Student: The target is the UPF0235 protein EF513_02405, from a Rickettsiales endosymbiont of Stachyamoeba lipophora. Its sequence, possibly one domain of the protein, is: MVRGLGLFQEYLPFQIIDNYILLLVKASPNAAKNNFGKMLEIASGKWAVKIMVTAKPKDNEANEAIIKFLSEFLKIAKSKIAIITGNTSKIKTVKINENSPEVVIRLKSLL

The starting binder is this nanobody: QVQLQESGGGLVQAGGSLRLSCAASAALSRFIFAGWYRQAPGKERAAAAAATRSGTTIAADSVKGRFTISRDNAKNTVYLQMNSLKPEDTAVYYCAAMDGESPSELYWGQGTQVTVSS

Predicted starting complex, target first:
């Protein structure tokens, strides 16, 4: 069972909800390599993780690259990862249908 | 088991300054967030200021510009410099740290009282 993040929750780019996680992402396509950047405040009180992908800035290519990169990083199936808002925006909400302790620890490592 | 020990609280006049310290029994590099929460009389505990392991600082709007958080990794200590104190800052201040290497929740100190007189 994965426990919540306590009172720091409002300052994190991800939120643990029952059996899934929401992750706020700022996408940076056409990068030299796939990588994570530092968390950044994209609006007052809203924090995101920067994700750089080599895919071209076309939304479908970048979106698929982000899902694949997260799947590899989190060690979960791509089918458990979906972009639920911001499909045509650099600011995206990603739903991760897994909240095991291992996934939470990997997300924490990005901060 | 991680222990956090606060110090530096006390009574101060409005406009004054205090510096809180929080010594951790483990290396600060272990914690993805470390910082300070406060609980004013009759209110719920709320975040005041925190710093991430990577150096990003976070502060509540009510204290931005007046409170500065810092981490001293050599001393395993987190500091909260509180300037331009107001009576509204009167609260018990709790050190808190979030472990980045387990899914466990926060570690808490026992709290230190800060009282700001008008």
């Amino acid at each position: 069972m994965v426990r919540g993040l306590g009172l720091f929750q409002e300052y994190l780019p991800f939120q643990i909800i029952d059996n899934y996680i929401l992750l706020l992402v700022k996408a940076s396509p056409n990068a030299a390599k796939n990588n994570f950047g530092k968390m950044l405040e994209i609006a007052s009180g809203k924090w995101a993780v920067k994700i750089m992908v080599t895919a071209k800035p076309k939304d479908n290519e970048a979106n698929e690259a982000i899902i694949k990169f997260l799947s590899e990083f989190l060690k979960i199936a791509k089918s458990k990862i979906a972009i639920i808002t911001g499909n045509t925006s650099k600011i995206k909400t990603v739903k991760i249908n897994e909240n095991s302790p291992e996934v939470v620890i990997r997300l924490k490592s990005l901060l | 088991q991680v222990q956090l020990q606060e110090s530096g609280g006390g009574l101060v006049q409005a406009g004054g300054s205090l510096r809180l310290s929080c010594a951790a029994s483990a290396a600060l590099s272990r914690f993805i967030f470390a910082g300070w929460y406060r609980q004013a009389p009759g209110k719920e505990r709320a975040a005041a200021a925190a710093a991430t392991r990577s150096g990003t600082t976070i502060a509540a709007d009510s204290v931005k510009g007046r409170f500065t958080i810092s981490r001293d990794n050599a001393k395993n200590t987190v500091y909260l410099q509180m300037n331009s104190l107001k009576p509204e800052d009167t609260a018990v201040y709790y050190c808190a740290a979030m472990d980045g290497e387990s899914p466990s929740e926060l570690y808490w100190g026992q709290g230190t009282q800060v009282t700001v007189s008008s």

Where does it sit?

Tutor: It covers a hydrophobic stretch near the target's N terminus, including L5, L7, F8, Y11 and L12. It also reaches the target's strand residues M39 and W47 and the C-terminal helix around K108. Numbering is sequential along each chain and follows no antibody scheme. All structures and effects on binding here are computed, so treat them as plausible estimates rather than measurements.

Student: Binder T56, in CDR2, rests against target W47. What does T56N do?

Tutor: Predicted affinity is lower, so the starting design remains our baseline, the best so far. The variant has no reliable pose. Asparagine is more polar and lacks threonine's methyl group, so it may suit the tryptophan ring less well.

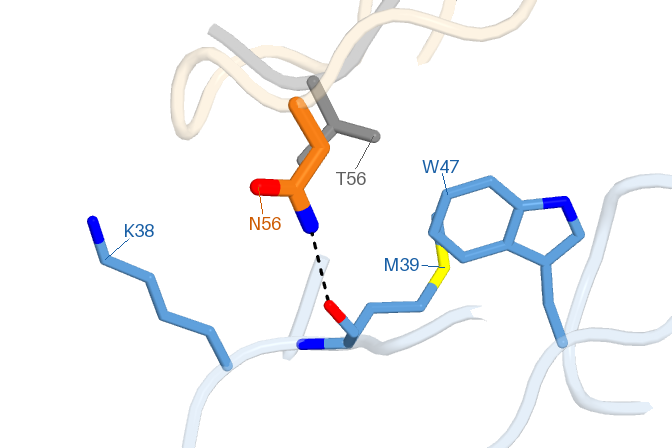
T56N is shown near target K38, M39 and W47, with the old side chain gray, the new one orange and target residues blue. In every panel, a dashed line is a polar contact in that particular model; the text goes by what most predictions agree on, which may be fewer bonds.

Student: Binder R53, also in CDR2, only grazes target K108 and S109. What about R53D?

Tutor: It is inferior by the score and is dropped. Its placement is uncertain, but aspartate shortens the side chain and reverses its charge, and either could matter near the target's C terminus.

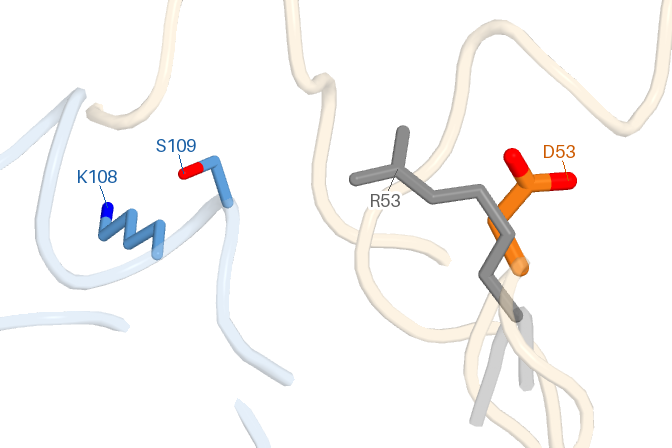
R53D is shown beside target K108 and S109.

Student: In CDR3, binder S104 brushes target K108. How does S104E fare?

Tutor: It is predicted to be harmless, but brings no gain and is not kept. Glutamate only skims target G4 and K108, with no salt bridge to the lysine. Nearby opposite charges need not pair.

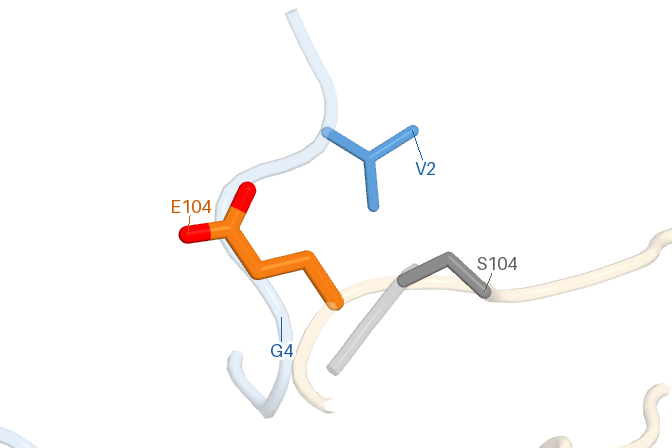
S104E appears with target V2 and G4.

Student: Binder A50 in CDR2 lies against target F8, and binder G100 in CDR3 lightly touches target I105 and K108. What if A50Y and G100W come together?

Tutor: The pair is expected to reduce affinity, and the baseline stays. No dependable pose emerges. Either large ring could crowd the interface, but their effects cannot be separated.

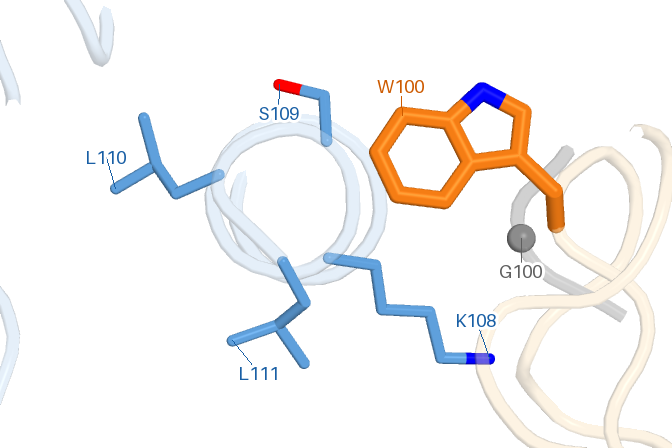
G100W is laid onto the earlier design's pose, near target K108, S109, L110 and L111.

Student: Binder G35, in CDR1, is just within reach of target F8. What happens with G35F?

Tutor: Predicted affinity is lower, so glycine stays. The complex is too uncertain to give contacts. Several binder side chains already surround target F8, and another ring may not fit among them.

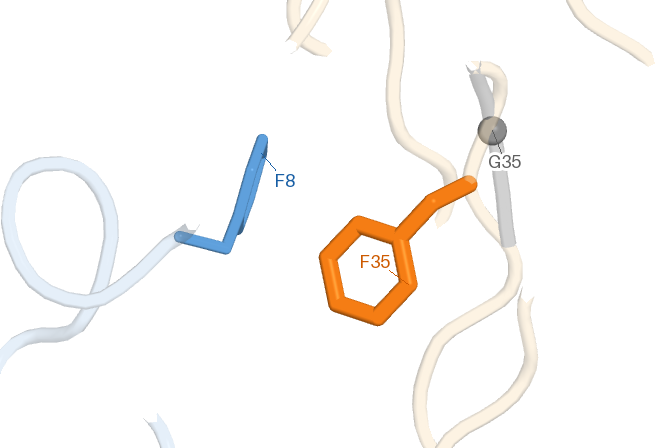
G35F is shown next to target F8.

Student: Binder D99, in CDR3, hydrogen-bonds through its backbone to target K108. What does D99F do?

Tutor: It is superior by the score and becomes the baseline. The backbone bond persists and the ring gains no target contact, so the contacts do not explain the result. Removing the charge or changing the loop's preferred shape might contribute.

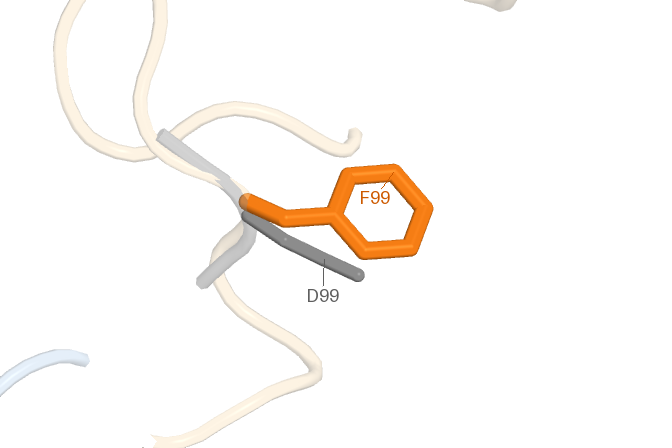
D99F is shown with no target residue close enough to be drawn.

Student: Binder S104 now skims target R3, G4, L5 and K108. And S104R?

Tutor: That is predicted to be harmful, and serine stays. Arginine makes only glancing contact with target G4 and K108, while binder P103 loses its packing on target V2. A positive charge may be unwelcome near target R3 and K108.

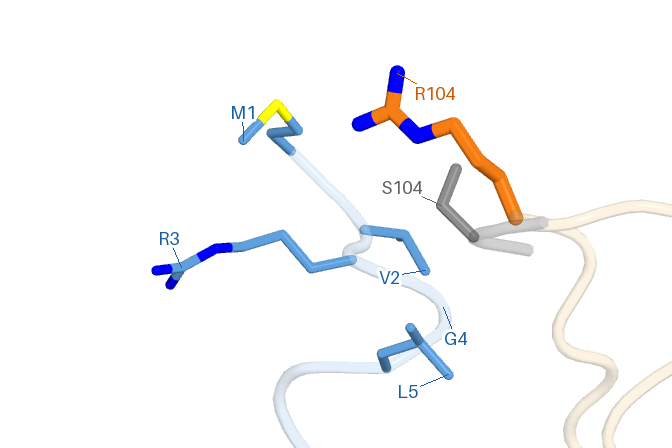
S104R appears alongside target M1 through L5.

Student: Binder G100 still sits at the edge of target I105 and K108. What about G100A alone?

Tutor: It is expected to enhance affinity and is carried forward. Alanine keeps the same faint contacts, and binder D61 loses a hydrogen bond to target S44, so the contacts offer no explanation. Alanine is less flexible than glycine and may steady CDR3.

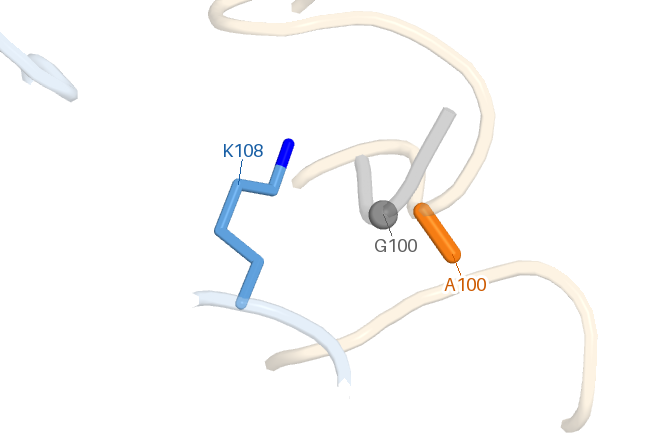
G100A is shown near target K108.

Student: Binder G35 brushes target F8, and binder L106 in CDR3 leans on target L7. How do G35S and L106P do together?

Tutor: Predicted affinity is much lower, and neither is kept. Serine packs against target F8, but proline has no lasting target contact. Binder F99 loses its backbone bond to target K108, and binder I32 and P103 lose their packing on target L111 and V2, respectively. Proline may distort CDR3, though serine could share the blame.

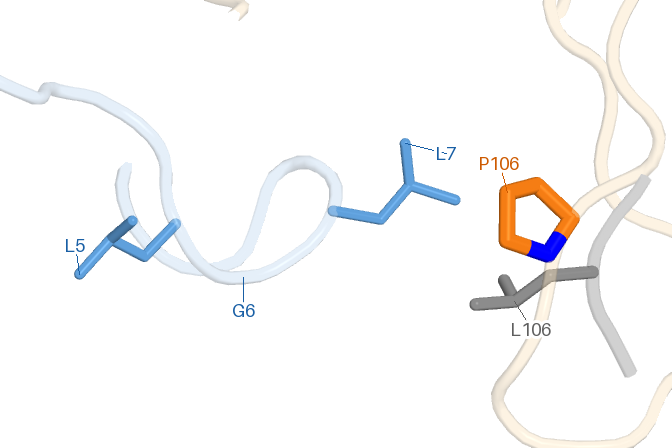
L106P is shown with target L5, G6 and L7.

Student: Suppose G35L, beside target F8, is paired with F99Y, where the binder's backbone bonds to target K108?

Tutor: That variant is far inferior by the score and is discarded. It has no trustworthy pose. Given G35F, crowding by leucine is a reasonable suspicion, but the tyrosine's effect is not isolated.

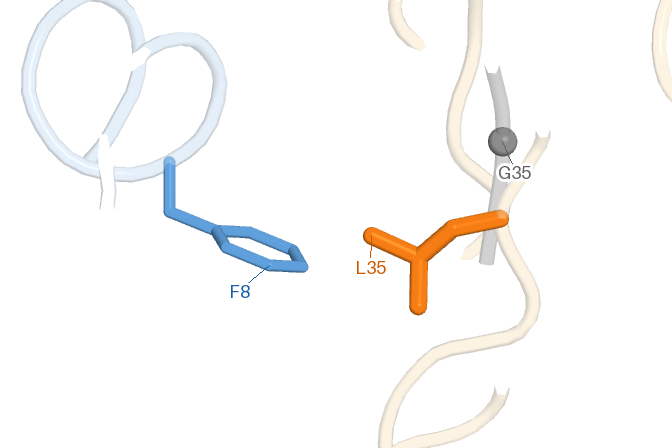
G35L appears beside target F8.

Student: Binder I58, in CDR2, lies against target Y11 and W47. What if I58F comes with F99D, restoring aspartate where the backbone meets target K108?

Tutor: The pair is expected to reduce affinity greatly, so the baseline holds. Binder F58 keeps both partners and adds target M39, and the backbone bond at binder position 99 survives. Binder L106 gains packing on target F8, while binder T56 loses it on target M39. Undoing D99F probably costs something, and the larger ring may compete with binder T56 for space.

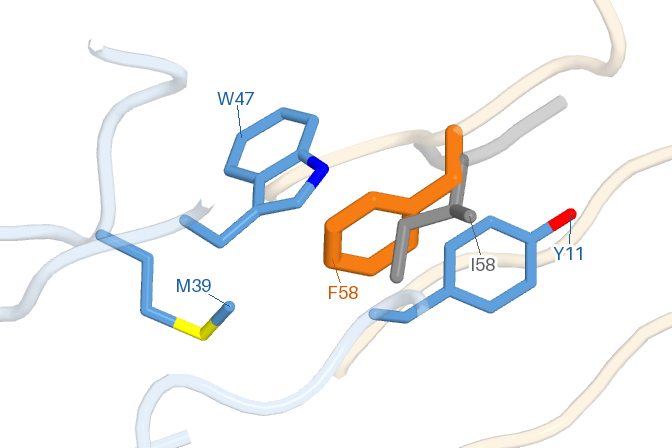
I58F is shown among target Y11, M39 and W47.

Student: In the baseline, binder T56 touches both target M39 and W47. What does T56F give?

Tutor: Much lower predicted affinity, so threonine stays. The pose is unresolved. Since both polar asparagine and hydrophobic phenylalanine fare worse, threonine's compact, branched shape may be what fits here.

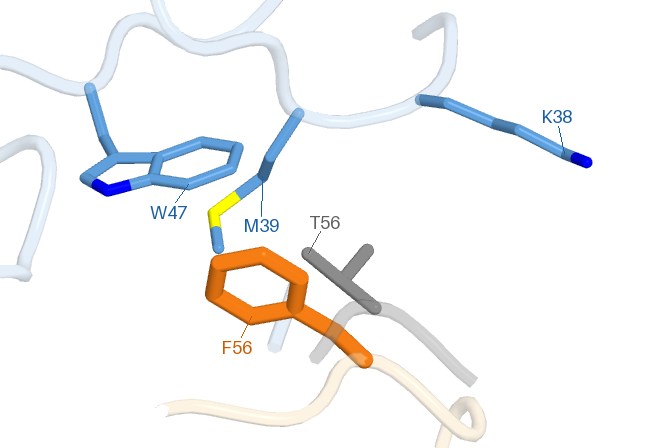
T56F appears near target K38, M39 and W47.

Student: Binder R53 now has only faint contact with target S109 and L111. How about R53V?

Tutor: It is predicted to be very harmful and is not adopted. No reliable placement is found, and arginine's sparse contacts do not explain so large a loss. Valine and aspartate both remove a long, positive side chain, suggesting that its reach or charge matters.

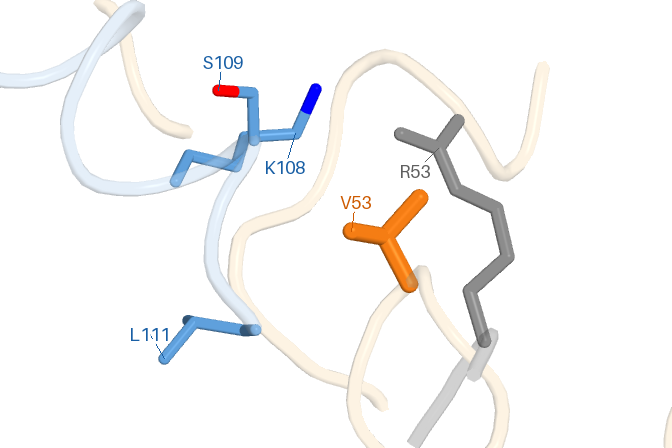
R53V is shown with target K108, S109 and L111.

Student: Binder L106 still rests on target L7. What does L106N do?

Tutor: Predicted affinity is much higher, making this the new baseline. Asparagine keeps the packing on target L7 and adds a hydrogen bond to the backbone of target L5. The likely lesson is that even a hydrophobic loop exposes polar backbone groups, which a short amide can satisfy.

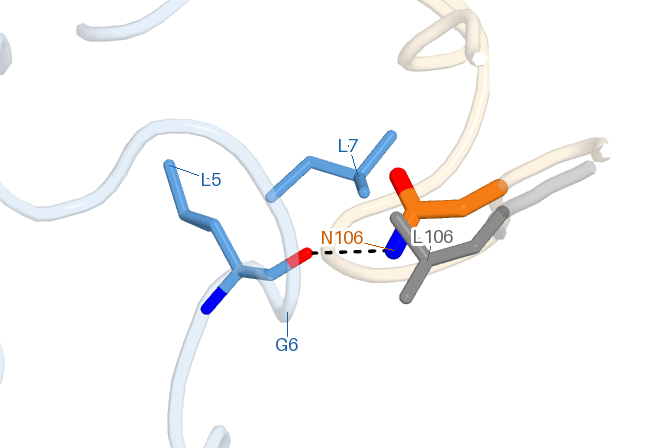
L106N appears alongside target L5, G6 and L7.

Student: Binder I32 in CDR1 packs against target K108 and L111. Binder S54 in CDR2 hydrogen-bonds to the backbone of target L111, and through its own backbone to target K38. What about I32A with S54L?

Tutor: The pair is superior by the score, and both join the baseline. Binder A32 packs only on target K108. Binder L54 keeps the bond to target K38, nestles against target L110 and L111, and bonds backbone to backbone with the latter. Binder T56 gains a bond to the backbone of target M39, while binder F33 loses packing on target L111 and binder P103 loses its backbone bond to target K108. Leucine meeting leucines is a plausible benefit, but neither substitution can be credited alone.

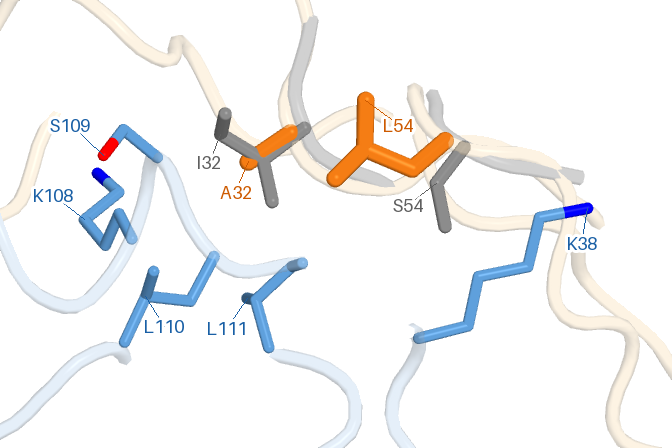
S54L and I32A are shown with target K38 and K108 through L111.

Student: Binder G35 remains in slight contact with target F8. What happens with G35R?

Tutor: It is expected to reduce affinity, so glycine stays. Arginine packs on target F8 and hydrogen-bonds to the backbone of target L7, F8 and E10. Binder F33 and A47 gain packing, but binder A32 loses target K108, and binder Y37 gives up its bond and packing with target F8 for a bond to the backbone of target L7. The new contacts seem to come at the expense of a better existing arrangement.

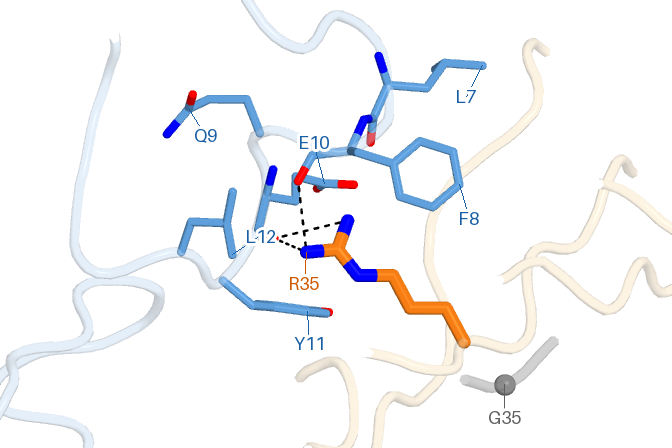
G35R appears beside target L7 through L12.

Student: Binder S102, in CDR3, uses its backbone to bond to target K108. And S102L?

Tutor: Predicted affinity is about the same, and the baseline is unchanged. The bond remains, presumably because it needs no particular side chain. Binder P103 regains its backbone bond to target K108, and binder S104 bonds to the backbone of target G4, without net benefit.

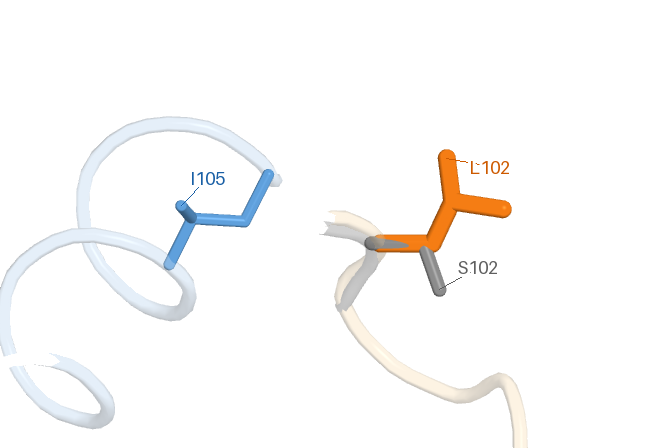
S102L is shown near target I105.

Student: Binder S104 grazes target G4, L5 and K108. What does S104A change?

Tutor: It is level by the score and is not kept. Alanine makes the same light contacts, and binder P103 again picks up its backbone bond to target K108. The serine hydroxyl appears dispensable.

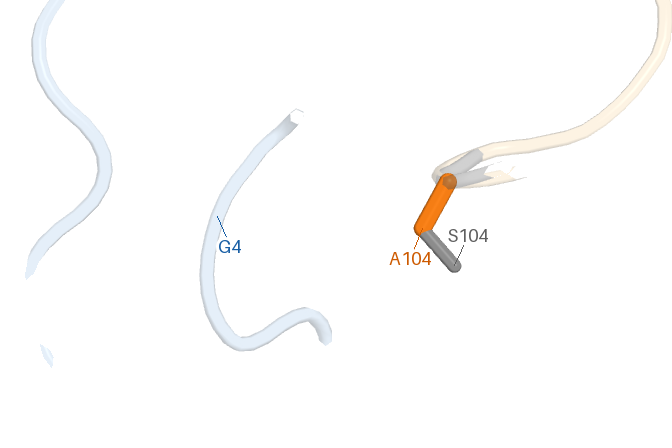
S104A appears next to target G4.

Student: Binder F33, in CDR1, sits against target F8 and L12. How does F33Y fare?

Tutor: It is predicted to be harmless but no better, so phenylalanine stays. Tyrosine keeps those contacts, reaches target L111 and hydrogen-bonds to the backbone of target Y11. That bond may only repay the cost of taking the hydroxyl out of water.

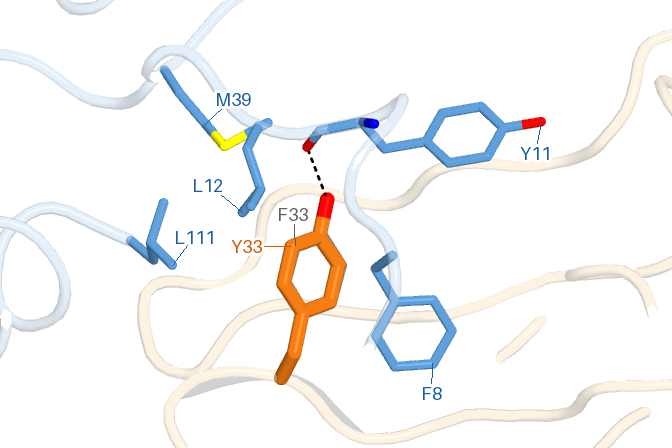
F33Y is shown among target F8, Y11, L12, M39 and L111.

Student: Which design is best overall?

Tutor: The one carrying I32A, S54L, D99F, G100A and L106N. Its predicted affinity is much higher than the starting design's, and its interface is modelled with confidence. Its sequence is: QVQLQESGGGLVQAGGSLRLSCAASAALSRFAFAGWYRQAPGKERAAAAAATRLGTTIAADSVKGRFTISRDNAKNTVYLQMNSLKPEDTAVYYCAAMFAESPSENYWGQGTQVTVSS

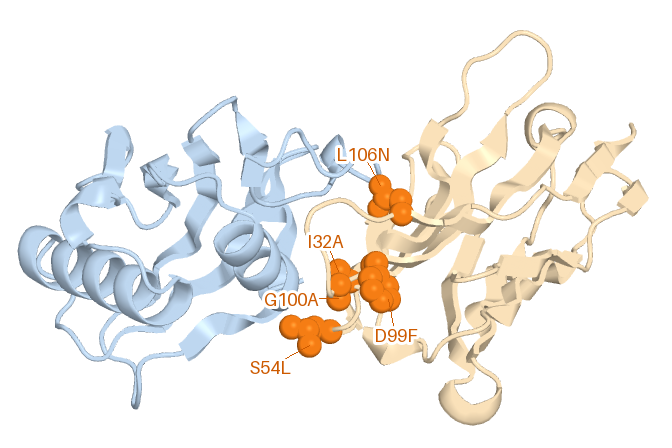
The final complex shows the target in pale blue and the binder in pale orange, with side chains that differ from the start as orange spheres.

Student: What does this target want from a binder?

Tutor: The predictions favor a hydrophobic cradle for target L7 and F8, built from aromatic binder residues F33, Y37 and W108, together with M98 and the small A47, A50 and A96. At its edge they favor asparagine at binder position 106, which both packs and bonds to the target's backbone.

In the binder's CDR2, they favor compact T56 and aliphatic I58 against target W47, and arginine at 53, which in the final model bonds to the backbone of target S109. Binder L54 against the target's terminal leucines is favored in combination with A32.

In the binder's CDR3, the backbones of F99 and S102 hold target K108, while P103 packs against the target helix. Phenylalanine at 99 and alanine at 100 are preferred, perhaps for loop shape. Position 102 tolerates leucine, and 104 tolerates alanine or glutamate.

The predictions argue against bulk at binder position 35, replacing binder R53 or T56, and arginine at 104. Proline at 106 and large rings at 50, 58 or 100 are suspect, though seen only in paired substitutions. Overall, they favor additions that preserve the fit around target L7 and F8, since extra contacts alone do not ensure higher predicted affinity.